Q: The target is a sigma factor-like helix-turn-helix DNA-binding protein from Enterobacterales.

Target sequence: MFDPSITERLEGAFPELSKKQLEVSTLYALGASYDVIAESCHLSPSTVKTYLKRSTKSLNLESNDALRTAILLRSFLLVINK

Starting antibody Fv, numbered sequentially along each chain: VH: QVQLQESGPGLVKPSETLSLTCTVSGFSNTGYRLHWVRQAPGKGLEWLGVIFGHGSTDYNTPFTSRLTISVDTSKNQFSLKLSSVTAADTAVYYCARSESSYPDHWGQGTLVTVSS VL: EIVLTQSPDFQSVTPKEKVTITCRASQSVSLSLHWYQQKPDQSPKLLIKHASTLQSGIPSRFSGSGSGTDFTLTINSLEAEDAATYYCQQDQTDLLTFGQGTKLEIK

Predicted starting complex, target first:
């Protein structure tokens, strides 16, 4: 998960998101708590919530649950098309 | 063979708006982000901002009030508008693509001179 | 804002010598540090990504090392076409910054 070449491919699959938005949203989609995300990304928990809200809006989605699904689905399709 | 080409007027009067276009060709099915970077004569590189897919933007702090980056996806054209220019905005302006978060392909650049 | 400070600002060097350029970040950027070459009157070209990964098509005499705050670009046998200005750039944050540049001239 820390290998730059792996994260680079994922960044290419989400051109709507900034690097930080994608980092936060990916951990969220994998089930990490806000506190775990905050610690891992060196952010406050309130900043994590802001990143998730901006990510959801950038992907034109209406909820964090939809964000989780969108991150996982697009990532899965990337693996299948490999 | 991604190609980027900046275009626009080379001379802009003080207090007016600098307006540039970047055309991107050689597109693959991979998404990308478009950055604007400038370089004053004899100086270093200055990142201005980026536009993401579907039009969201991030701007460098000193430019948040003057800078607009936009995209016309039907034409694969990106625009830069910088309002209220002064001589300090004289620079070569580059557009640059990133597949990730760092520029990986750059246009040739276009010099814009701000002068009366 | 993360400030990147390069050293030296300028260096005049003899062909075939080994050249080292440093970049120091004001706070940790982990491996999110990239190097660009800009030859006179040309646009920047990506040389090294993620501190140490050589970009495709770049000669093997170029290498990069470091992590966190201290990074080095090395040219192992300088050639005449390497006369250029070199920039480090970080994207650890969503506010991208460049170093001030290091100009290399060939004696």
């Amino acid at each position: 998960m820390f290998d730059p070449s792996i994260t680079e491919r994922l960044e290419g699959a989400f051109p709507e998101l900034s690097k930080k938005q994608l980092e936060v949203s990916t951990l969220y989609a994998l089930g990490a708590s806000y506190d775990v995300i905050a610690e891992s990304c060196h952010l406050s928990p309130s900043t994590v919530k802001t990143y998730l809200k901006r990510s959801t809006k950038s992907l034109n989605l209406e909820s964090n649950d939809a964000l989780r699904t969108a991150i996982l689905l697009r990532s899965f399709l990337l693996v299948i098309n490999k | 063979q991604v190609q980027l080409q900046e275009s626009g007027p080379g001379l802009v009067k003080p207090s007016e708006t600098l307006s540039l276009t970047c055309t991107v060709s050689g597109f693959s099915n991979t998404g990308y982000r478009l950055h604007w970077v400038r370089q004053a004569p004899g100086k270093g590189l200055e990142w201005l901002g980026v536009i993401f897919g579907h039009g969201s933007t991030d701007y460098n702090t000193p430019f948040t009030s003057r800078l607009t980056i936009s995209v016309d996806t039907s034409k694969n054209q990106f625009s830069l508008k910088l309002s209220s220019v002064t001589a300090a905005d004289t620079a070569v302006y580059y557009c640059a693509r990133s597949e990730s978060s760092y520029p990986d392909h750059w246009g040739q650049g276009t010099l814009v001179t701000v002068s009366s | 804002e993360i400030v990147l400070t390069q050293s030296p600002d300028f260096q005049s060097v003899t062909p075939k010598e080994k050249v080292t350029i440093t970049c120091r970040a004001s706070q940790s950027v982990s491996l999110s540090l990239h190097w660009y070459q800009q030859k006179p009157d040309q646009s920047p070209k990506l040389l090294i990504k993620h501190a140490s990964t050589l970009q495709s098509g770049i000669p093997s005499r170029f290498s990069g090392s470091g992590s966190g705050t201290d990074f080095t670009l090395t040219i192992n046998s300088l050639e005449a076409e390497d006369a250029a200005t070199y920039y480090c750039q970080q994207d650890q944050t969503d506010l991208l910054t460049f170093g001030q540049g290091t100009k290399l001239e060939i004696k």

A: All structures here are computed, and the effect of each swap is inferred from those predictions rather than measured.

Q: Do VH N29V and VL Q55L together raise binding?

A: They do in the prediction, and this variant becomes the current lead. Neither position, in CDR-H1 and CDR-L2 respectively, has a steady target contact before or after. Elsewhere, VL H50 gains packing against target E8, while VH S101 loses its backbone hydrogen bond to target E11. These shifts don't clearly explain the gain, and neither swap can take the credit alone.

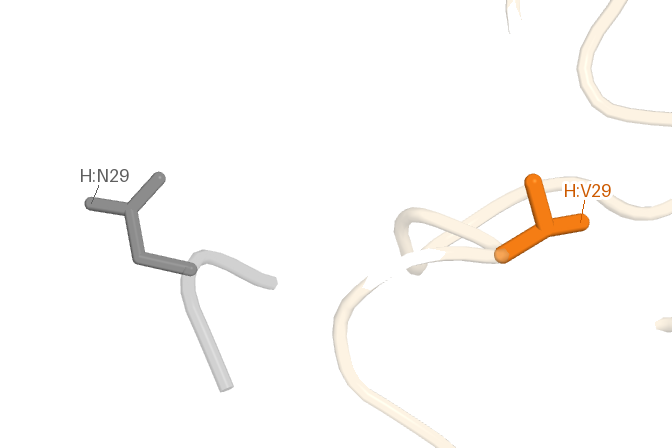
VH N29V, with the old binder laid onto the new pose and no target residue near enough to draw; close-ups show old side chains gray, new ones orange and target residues blue. Here and below, any dashes link polar atoms that lie close in one sampled model; the text goes by what most predictions agree on, which may be fewer bonds.

Q: Does VL D94I improve the fit with the target?

A: No, predicted binding is far worse. This CDR-L3 aspartate hydrogen-bonds to target S18 and the backbone of target K20. Isoleucine's hydrocarbon side chain can make neither bond and only grazes S18, which probably explains the loss.

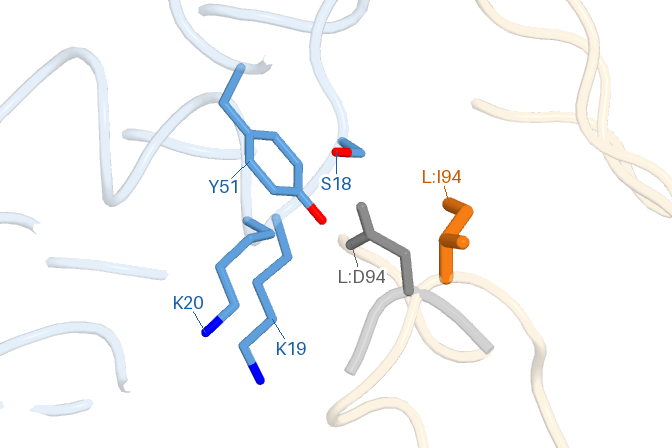
VL D94I beside target S18, K19, K20 and Y51.

Q: How does VH F52Y alter recognition of the target?

A: Predicted recognition improves, and the swap joins the current lead. Both rings rest against target E16, L17 and S18 from CDR-H2. Tyrosine's hydroxyl may suit this fairly polar loop, but no new hydrogen bond appears to explain the gain.

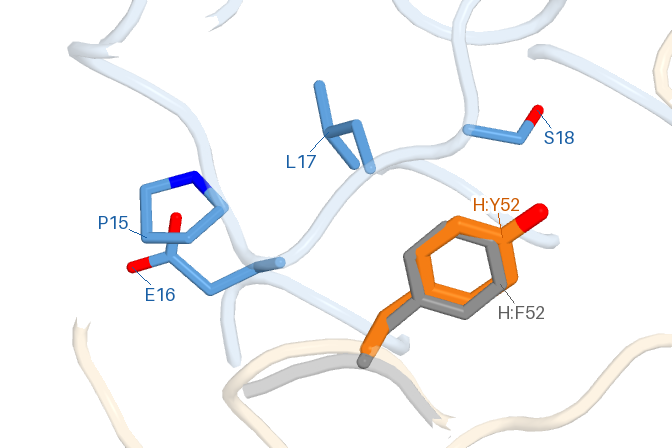
VH F52Y beside target P15, E16, L17 and S18.

Q: Which binds more tightly, the VH S56M variant or the current lead?

A: Neither; they look equivalent in the predictions, so serine stays. In CDR-H2 it brushes target E16 and S58, whereas the longer methionine packs against S58 to no apparent benefit.

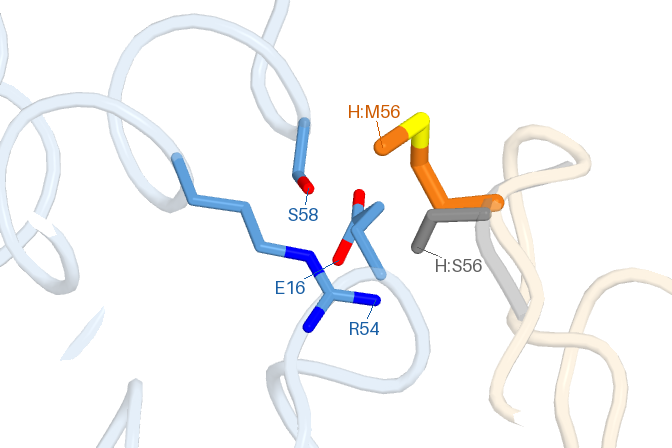
VH S56M with target E16, R54 and S58.

Q: Does VH H54G raise binding?

A: It is predicted to, and the glycine is carried forward. The CDR-H2 histidine lies against target E16 and S58, which glycine hardly reaches. Since less contact does better, histidine may fit awkwardly here, though the contacts alone don't show why.

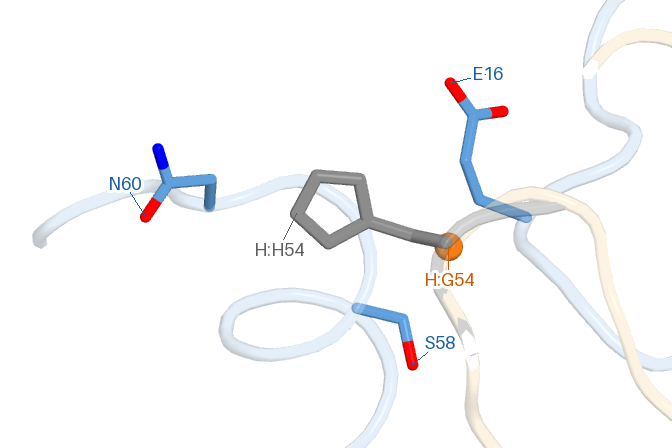
VH H54G with target E16, S58 and N60.

Q: Do VH S56H and VL D91Y together improve complementarity?

A: No, modelled binding worsens, and neither is kept. VH H56 only skims target S18, Q21 and S58. In CDR-L3, VL D91 has a salt bridge and a backbone hydrogen bond to target K19, which the uncharged tyrosine scarcely touches.

Target K19 also loses its contacts with VH S101 and VL S32. Target E8 loses its hydrogen bond to VL H50 and ends up near the similarly charged VH E99. Disruption around K19 and E8 is a plausible cause, but the swaps' effects can't be separated.

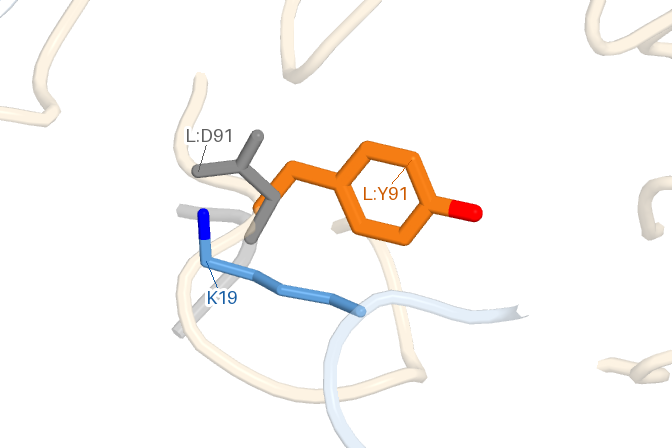
VL D91Y with target K19.

Q: What does VL D94K do to recognition?

A: It becomes far worse in the prediction. The aspartate's hydrogen bonds to target S18 and K20 vanish, lysine finds no steady partner, and VH S101 stops packing against target K19. A positive charge is probably unwelcome beside the target's own K19 and K20.

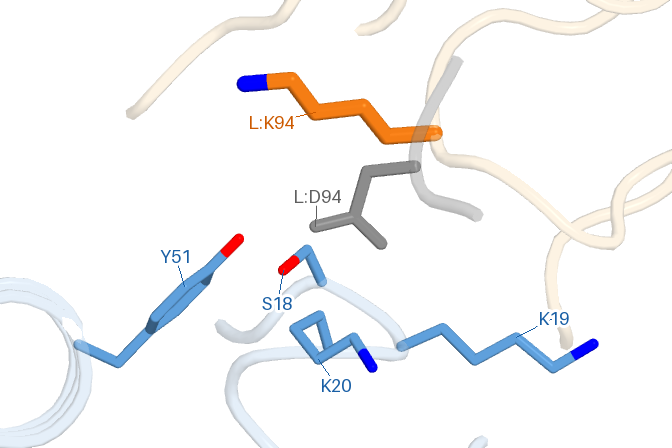
VL D94K beside target S18, K19, K20 and Y51.

Q: Between the VH E99Y variant and the current lead, which binds more tightly?

A: They are predicted to be about equal, so glutamate stays. This CDR-H3 residue lightly touches target E11 and G12. Tyrosine lies against target E8 and G12, but VH S100 loses its packing on E8, so one contact may simply replace another.

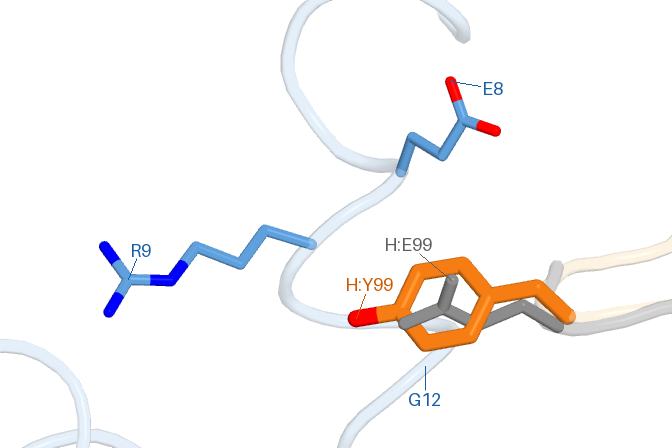
VH E99Y with target E8, R9 and G12.

Q: Does combining VH S56N with VH E99Y raise binding?

A: It doesn't; predicted binding is flat, and neither is adopted. Asparagine turns serine's faint contact with target S58 into a hydrogen bond, and tyrosine again packs against target E8 and G12. Added contacts need not mean a better design.

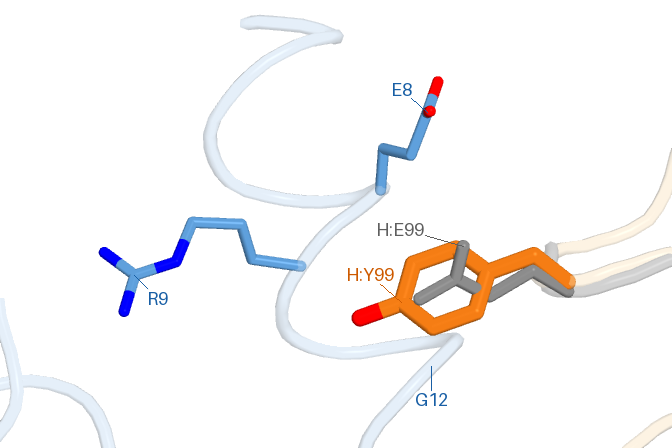
VH E99Y in the paired variant, with target E8, R9 and G12.

Q: Does VH G54L make the interface more complementary?

A: No, computed binding is essentially unchanged, and glycine stays. Where glycine makes little contact, leucine packs against target E16 and L59, and VH S56 gains a hydrogen bond to target S58. Bulk is therefore tolerated, suggesting that the earlier gain comes from removing histidine rather than from smallness itself.

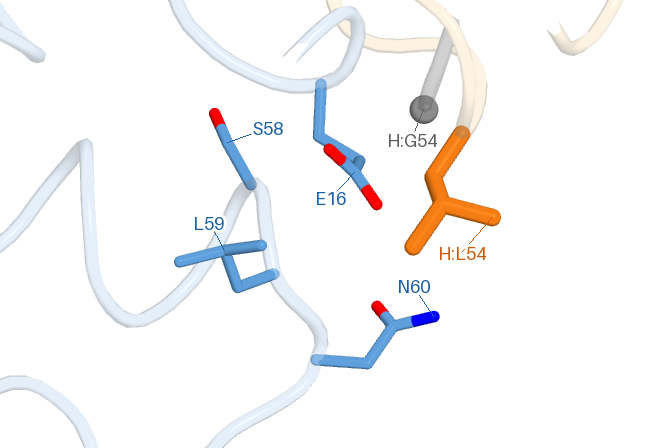
VH G54L with target E16, S58, L59 and N60.

Q: How does VL S32H change the way the antibody recognises the target?

A: Predicted recognition is about the same, so serine stays. This CDR-L1 position trades a hydrogen bond to target K19 for packing against target P4. VL D91 loses its salt bridge and backbone hydrogen bond to K19, while VH S101 gains a hydrogen bond to that lysine. The new contacts may compensate, so the salt bridge doesn't look indispensable.

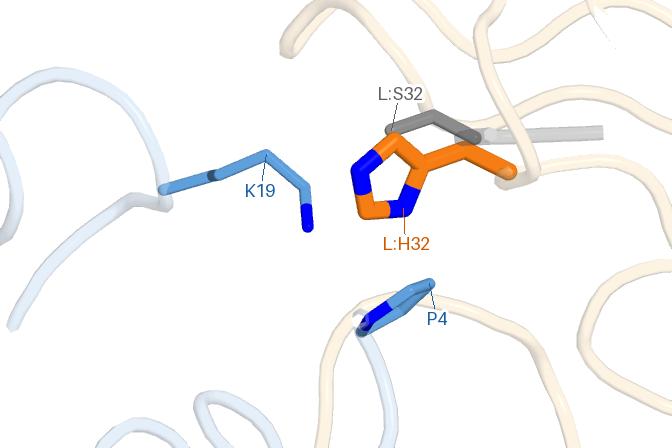
VL S32H with target P4 and K19.

Q: Compare the VH S56D variant with the current lead: which holds the target more tightly?

A: Neither, by prediction, and the current lead stands. Aspartate replaces serine's glancing contacts with a salt bridge to target R54, and the VH T57 backbone gains a hydrogen bond to that arginine. The cost of stripping water from the charges may cancel the benefit.

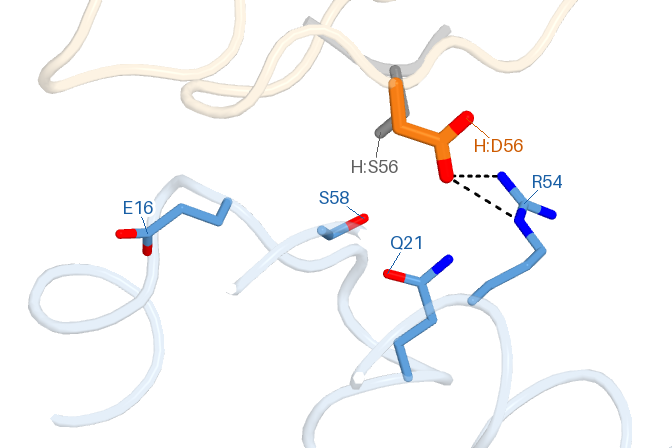
VH S56D with target E16, Q21, R54 and S58.

Q: Does VL D94N strengthen binding?

A: It doesn't; it lowers predicted binding. Asparagine resembles aspartate in shape and keeps the hydrogen bond to target S18, but loses the one to the target K20 backbone. Target K19 and K20 begin a helix, where exposed backbone NH groups generally favor a negative charge. Keeping the S18 bond may be why this costs less than isoleucine or lysine.

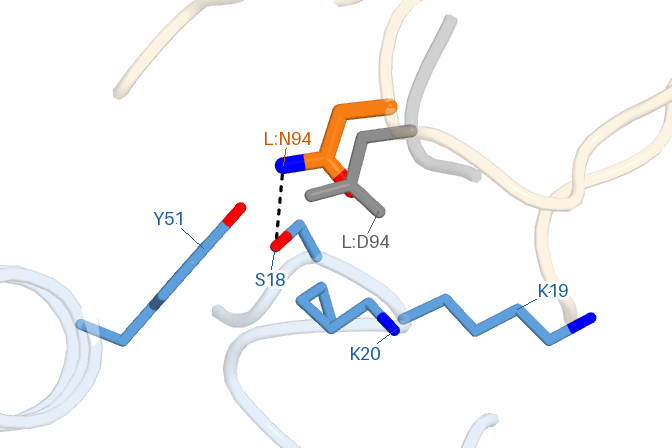
VL D94N beside target S18, K19, K20 and Y51.

Q: Does VH R33D improve the fit at the interface?

A: No, predicted binding is far worse. This CDR-H1 arginine hydrogen-bonds to the backbone of target E11, F14 and L17, where a helix gives way to a loop. Aspartate is short, negative and unable to donate such bonds to carbonyl oxygens, which likely explains the drop. The variant can't be placed reliably on the target, so its own contacts are unknown.

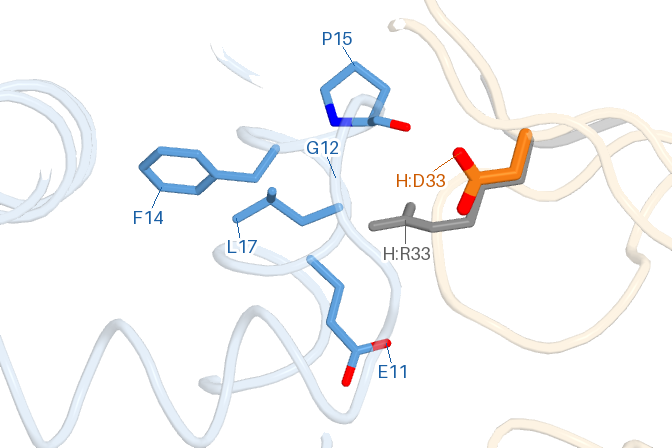
VH R33D laid onto the earlier design's pose, with target E11, G12, F14, P15 and L17.

Q: How does VL D94R affect recognition?

A: Modelled recognition worsens sharply. Arginine loses the aspartate's bonds to target S18 and K20 and makes no lasting contact, while VH S101 no longer packs against target K19. As with lysine, a long positive side chain seems mismatched to this helix end.

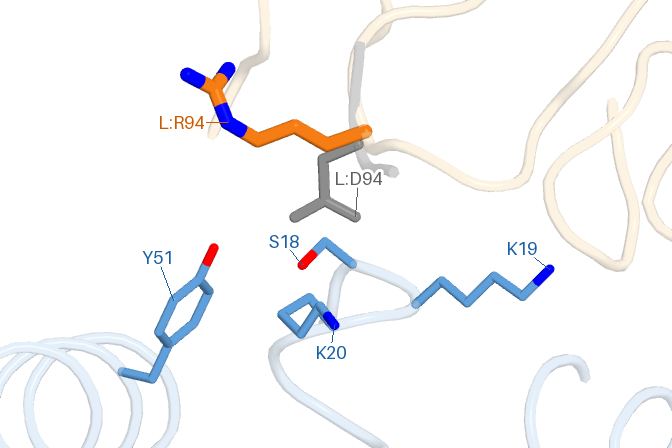
VL D94R beside target S18, K19, K20 and Y51.

Q: Which design comes out best overall?

A: The one carrying VH N29V, F52Y and H54G with VL Q55L. It is predicted to bind far better than the start, and its interface is modelled with confidence.

Its sequence: VH: QVQLQESGPGLVKPSETLSLTCTVSGFSVTGYRLHWVRQAPGKGLEWLGVIYGGGSTDYNTPFTSRLTISVDTSKNQFSLKLSSVTAADTAVYYCARSESSYPDHWGQGTLVTVSS VL: EIVLTQSPDFQSVTPKEKVTITCRASQSVSLSLHWYQQKPDQSPKLLIKHASTLLSGIPSRFSGSGSGTDFTLTINSLEAEDAATYYCQQDQTDLLTFGQGTKLEIK

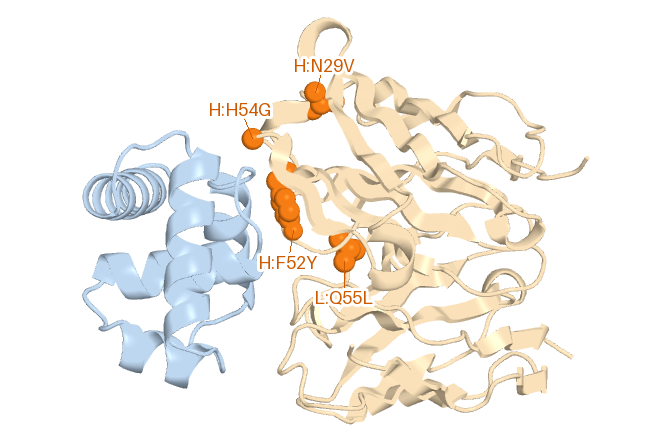
The whole final complex, with the target pale blue, the binder pale orange and side chains that differ from the start as orange spheres.

Q: What does this target want from a binder?

A: Above all, the predictions favor charged side chains matched to its exposed backbone: arginine at VH 33 for target E11, F14 and L17, and aspartate at VL 94 for target S18 and the helix start at K20. Along the target loop from P15 to S18, they prefer tyrosine to phenylalanine at VH 52, and glycine or leucine to histidine at VH 54.

The best design also meets target K19 with VL S32, VL D91 and VH S101, though that arrangement has some give. It surrounds target E8 with VH S100, VH Y102, VL K49 and VL H50, none of which is varied here.

The predictions argue against aspartate at VH 33, neutral or positive replacements at VL 94, and VL D91Y paired with VH S56H. Extra contacts from VH 56 or VH 99 bring no predicted advantage.